Mutating an antibody Fv against the CRISPR protein Csm2

The target is the CRISPR system Cms protein Csm2 from Chloroflexota.

Target sequence: MKMANAQPFDLQQIDRIIREGHPETLVEVSRELGERLARGGLTTHQLRNLYGEIRRIMMEVEQAEAEASGGSSKLSPRVWWRILLLKPRMAYQASRIQRRDNPMLLLKEVLERAIDQIQEDSKRFHRFVDFVEAILAYHRYYQEGRQG

Starting Fv, with each chain numbered sequentially: VH: EVKLHQSGAELVNPGASVKISCKAPGYFFTTSKSEWVKQRPGHGLEWIGEIQLSSGKTNYNEKFKDKATFTADTSSNTAYMQLSSLTSDDSAVYYCAKDNFVYWGQGTTVTVSS VL: DIELTQSPSSMYASLGERVTITCKASQDIEKMVNWFQQKPGKSPKTLIYHANFLMDGVPSRFSGSGSGQDYSLIISSLEFEDMGIYYCLQGLLYPVTFGGGTKLELK

All structures and changes in binding described here are computed predictions that no measurement has confirmed.

Bearing the heavy D99Y mutation, the Fv is predicted to bind less strongly than the starting design. In CDR-H3, D99 forms a salt bridge with target R39. Tyrosine instead lies against target P8 in a shifted pose, and heavy V102 and Y103 also let go of R39. Losing the charge pair is a likely cause, and D99 stays.

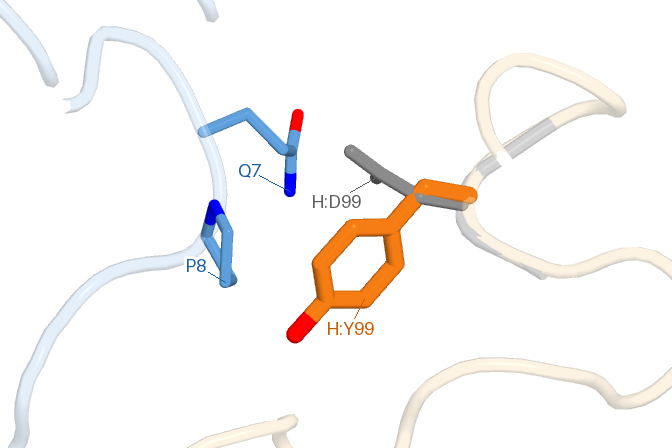
Heavy D99Y near target Q7 and P8, with the old binder laid onto the new pose, the old side chain gray, the new one orange and target residues blue. Only one of the repeated predictions is pictured each time, with dashes for its possible hydrogen bonds; only those that persist from model to model count as bonds in the text.

By prediction, the light F53W mutant should bind more tightly than the starting design. This CDR-L2 phenylalanine rests on target Y142, Q143 and R146, whereas tryptophan spans from Y142 to target E35, A38 and R39. The larger ring plausibly helps by bridging these two stretches of the target. Heavy D99 also gains a salt bridge with target R36, and light H50 a hydrogen bond to the target R39 backbone. W53 is carried forward.

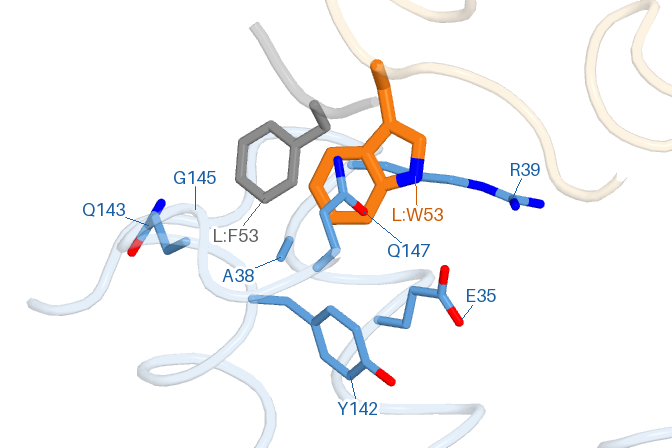
Light F53W among target E35, A38, R39, Y142 and Q143.

Relative to the best design so far, heavy T31L is predicted to bind better. In CDR-H1, threonine hydrogen-bonds to target E109. With leucine the pose shifts: the side chain meets target D10 and L106, the backbones of heavy T30 and L31 bond to D10, and heavy Q52 takes over the bond to E109. A nonpolar side chain seems to suit the surface around L106, and L31 is kept.

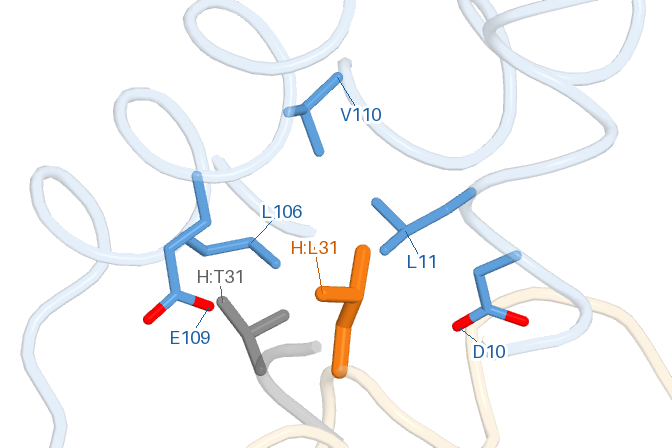
Heavy T31L with target D10, L11, L106, E109 and V110, the old binder laid onto the new pose.

The heavy V102Y/light V96Q mutant is predicted to fall far short of the best design so far. In CDR-H3, tyrosine presses on target R39, which valine only grazes. In CDR-L3, glutamine lies against target R100 as valine does. However, the pose moves, breaking the bonds from heavy L31 to target D10 and heavy Q52 to target E109. Neither mutation can be blamed individually, and both are dropped.

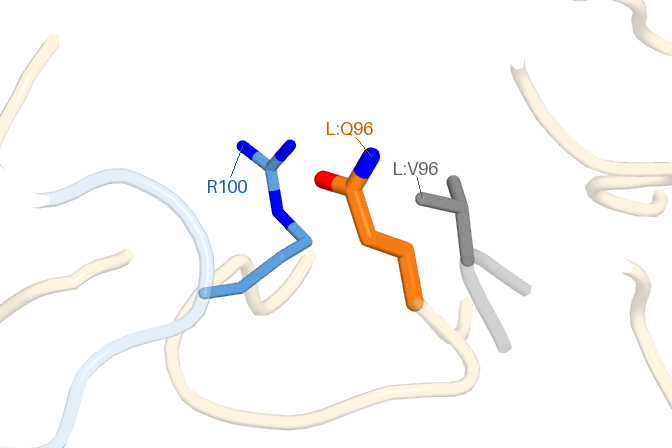
Light V96Q beside target R100.

Heavy N100S, compared with the best design so far, produces looser predicted binding. This CDR-H3 asparagine hydrogen-bonds to target R100 and touches target D101. The shorter serine bonds to D101 instead, and heavy K33 gains a salt bridge there. These additions apparently do not make up for releasing R100, so N100 stays.

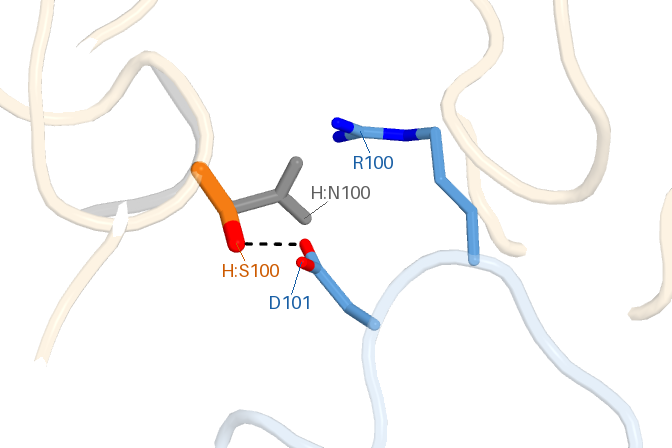
Heavy N100S with target R100 and D101.

In the predictions, heavy F29E appears to compromise binding severely. F29, in CDR-H1, bonds to target D10 through its backbone. Glutamate touches target P8 and forms a salt bridge with target R36, but the pose shifts and the backbone bonds from heavy positions 29 to 31 to D10 vanish. A new salt bridge seems poor payment for unseating the loop, and the mutant is discarded.

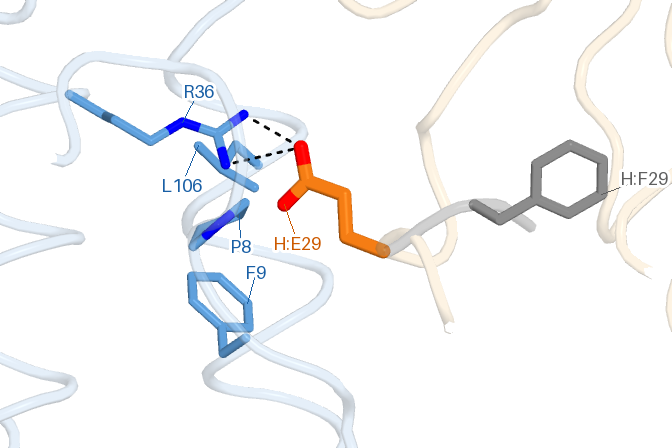
Heavy F29E with target P8, F9, R36 and L106, the old binder laid onto the new pose.

With light G91Y, the Fv is expected to bind far less strongly than the best design so far. Both residues bond to target R100 through the CDR-L3 backbone, so tyrosine adds no steady contact. The pose changes, and heavy T30 and L31 lose target D10 while light H50 loses target R39. There may be no room for a large ring here, and glycine remains.

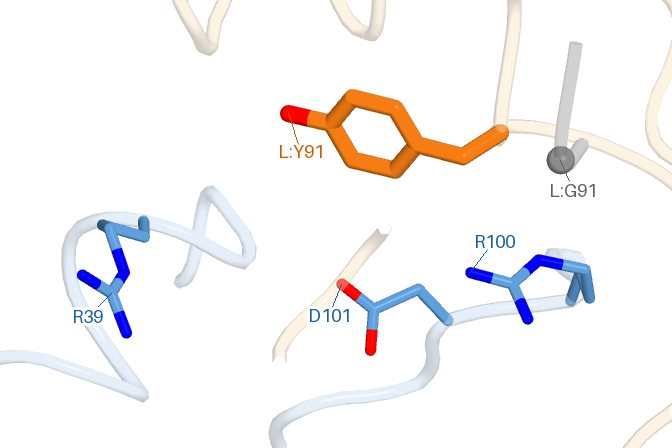
Light G91Y near target R39, R100 and D101.

As modelled, the light W53F mutant should bind much less tightly than the best design so far. Tryptophan now covers target A38, R39, Y142 and R146, while the restored phenylalanine reaches only target Q143. The pose shifts, and light H50 loses target R39 and G40. This reversal supports the idea that ring size matters, and W53 stays.

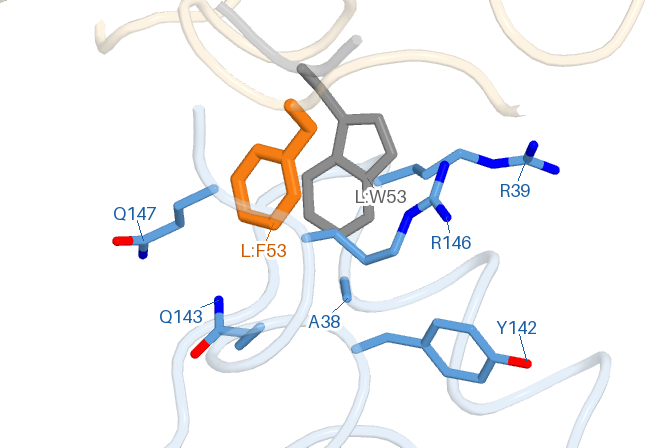
Light W53F with target A38, R39, Y142, Q143 and R146.

Relative to the best design so far, heavy F28L/L31I is expected to bind about the same. In CDR-H1, F28 lies along target V29, E32, L33 and R36 and bonds to target D10 through its backbone; leucine retains only E32 and L33. Isoleucine preserves the contacts of L31 and adds target E109 and V110. Both swaps may be tolerated, or a loss may cancel a gain. Neither is adopted.

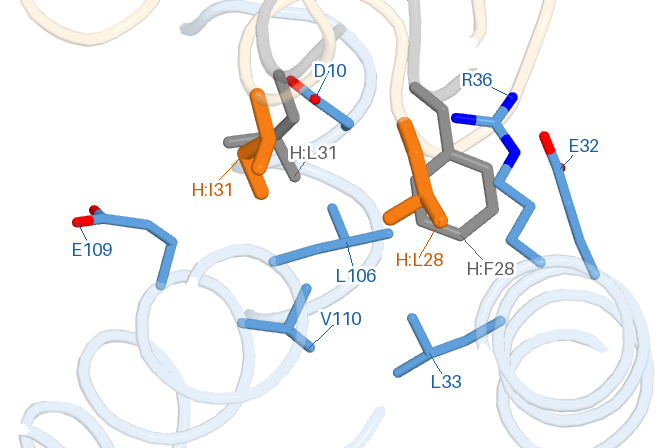
Heavy F28L/L31I with target D10, E32, L33, R36, L106, E109 and V110.

The light H50E mutant's modelled binding underperforms the best design so far. This CDR-L2 histidine bonds to the target R39 backbone and rests on target G40. Glutamate turns to target R146, making a salt bridge and a backbone hydrogen bond. The contacts it abandons are presumably worth more, so H50 is retained.

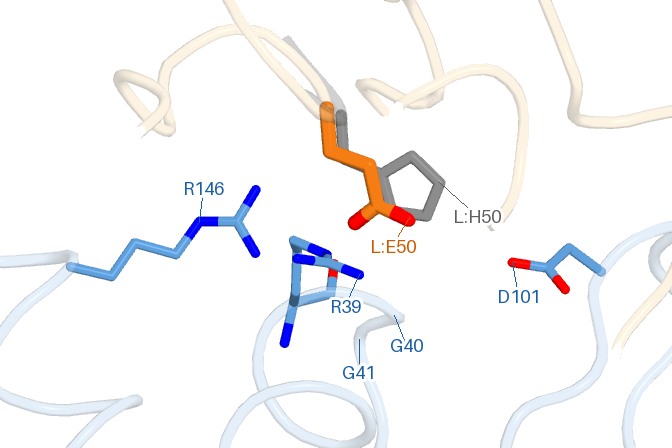
Light H50E with target R39, G40 and R146.

Heavy F28K gives looser computed binding than the best design so far. Lysine leaves the target helix running from V29 to R36 and merely touches target D10. The pose shifts, and heavy T30 and L31 lose their backbone bonds to D10. A charged side chain probably replaces the ring poorly on this partly nonpolar surface, and F28 stays.

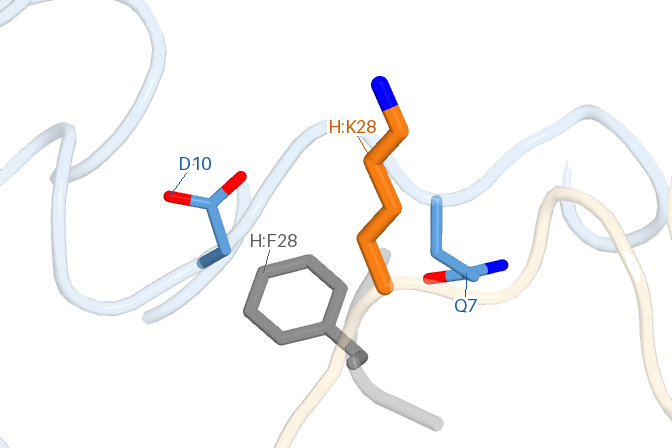
Heavy F28K near target Q7 and D10, with the old binder laid onto the new pose.

According to the predictions, light W53E weakens binding greatly. Glutamate makes no lasting target contact, although target R39 and R146 are among the residues tryptophan covers. Together with W53F, this suggests that the site rewards a broad ring more than a complementary charge. Tryptophan is kept.

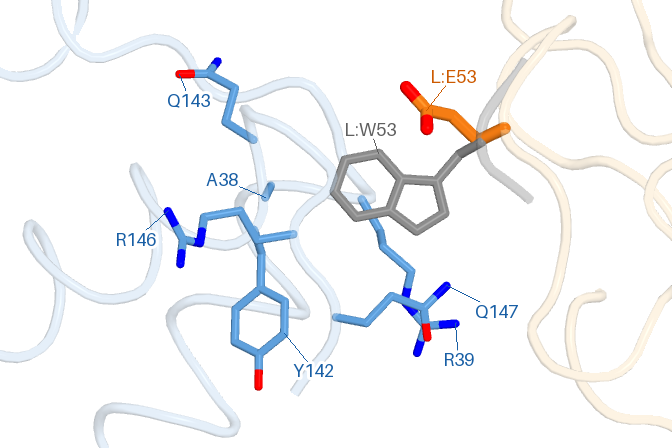
Light W53E with target A38, R39, Y142 and R146.

Bearing heavy S32T/light M32G, the Fv is predicted to bind more strongly than the best design so far. In CDR-H1, serine only brushes target R36, whereas threonine settles against target L106. Heavy F28 also reaches L106, and heavy L31 reaches target L11. In CDR-L1, glycine gives up methionine's contact with target R99. Heavy Q52 and light H50 lose their hydrogen bonds to the target. Better nonpolar packing may outweigh these losses, but neither mutation is tested alone. Both are carried forward.

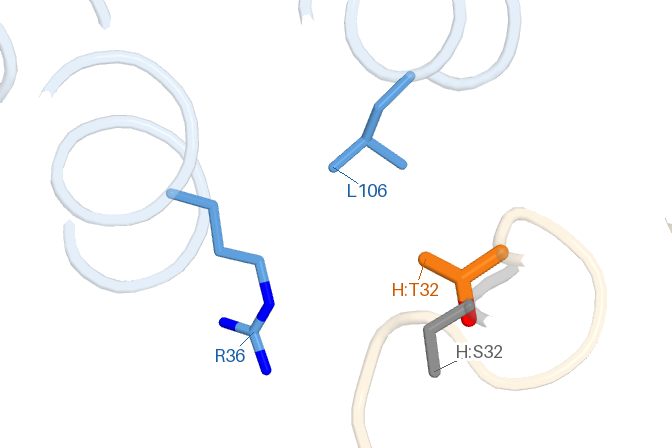
Heavy S32T with target R36 and L106.

The heavy Y27W/Y103F mutant is expected to bind about as well as the best design so far. In CDR-H1, tryptophan keeps tyrosine's contacts with target F9, Q13, V29 and E32 and adds target E28. At position 103 in CDR-H3, either ring only skims the target. The swaps largely preserve the existing contacts, which may explain the tie, and neither is adopted.

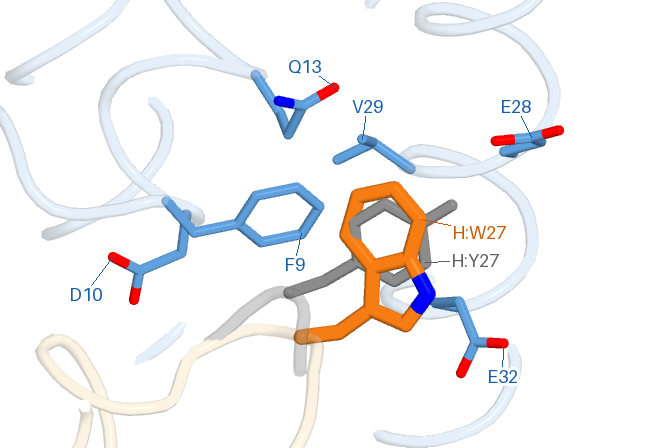
Heavy Y27W with target F9, Q13, E28, V29 and E32.

The best design overall carries heavy T31L/S32T and light M32G/F53W. It is predicted to bind far better than the starting Fv, with a confidently modelled interface.

Final sequences: VH: EVKLHQSGAELVNPGASVKISCKAPGYFFTLTKSEWVKQRPGHGLEWIGEIQLSSGKTNYNEKFKDKATFTADTSSNTAYMQLSSLTSDDSAVYYCAKDNFVYWGQGTTVTVSS VL: DIELTQSPSSMYASLGERVTITCKASQDIEKGVNWFQQKPGKSPKTLIYHANWLMDGVPSRFSGSGSGQDYSLIISSLEFEDMGIYYCLQGLLYPVTFGGGTKLELK

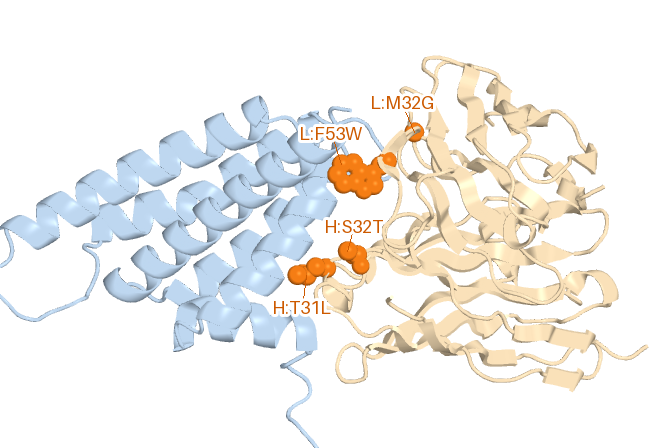
The final complex, with the target pale blue, the binder pale orange and side chains that differ from the start as orange spheres.

The predictions favor a nonpolar CDR-H1 on this target: aromatic rings at heavy 27 and 28 along the helix bearing target V29 and L33, leucine at heavy 31 against target L11 and V110, and possibly threonine at heavy 32 against target L106. The backbone of heavy 29 to 31 is best left bonded to target D10, since those bonds break in several of the mutants predicted to be weakest.

Elsewhere, they favor tryptophan at light 53 across target A38, R39, Y142 and R146, histidine over glutamate at light 50, and aspartate at heavy 99 to pair with target R36 and R39. Target R100 is held by salt bridges from heavy E35 and E50, a hydrogen bond from heavy N100, and light CDR-L3, where glycine is preferred at 91. The changes to avoid are lysine at heavy 28, glutamate at heavy 29, tyrosine at heavy 99 or light 91, a shorter side chain at heavy 100, a smaller or acidic one at light 53, and the heavy V102Y/light V96Q pair. A new salt bridge is not expected to help here when it displaces an established contact.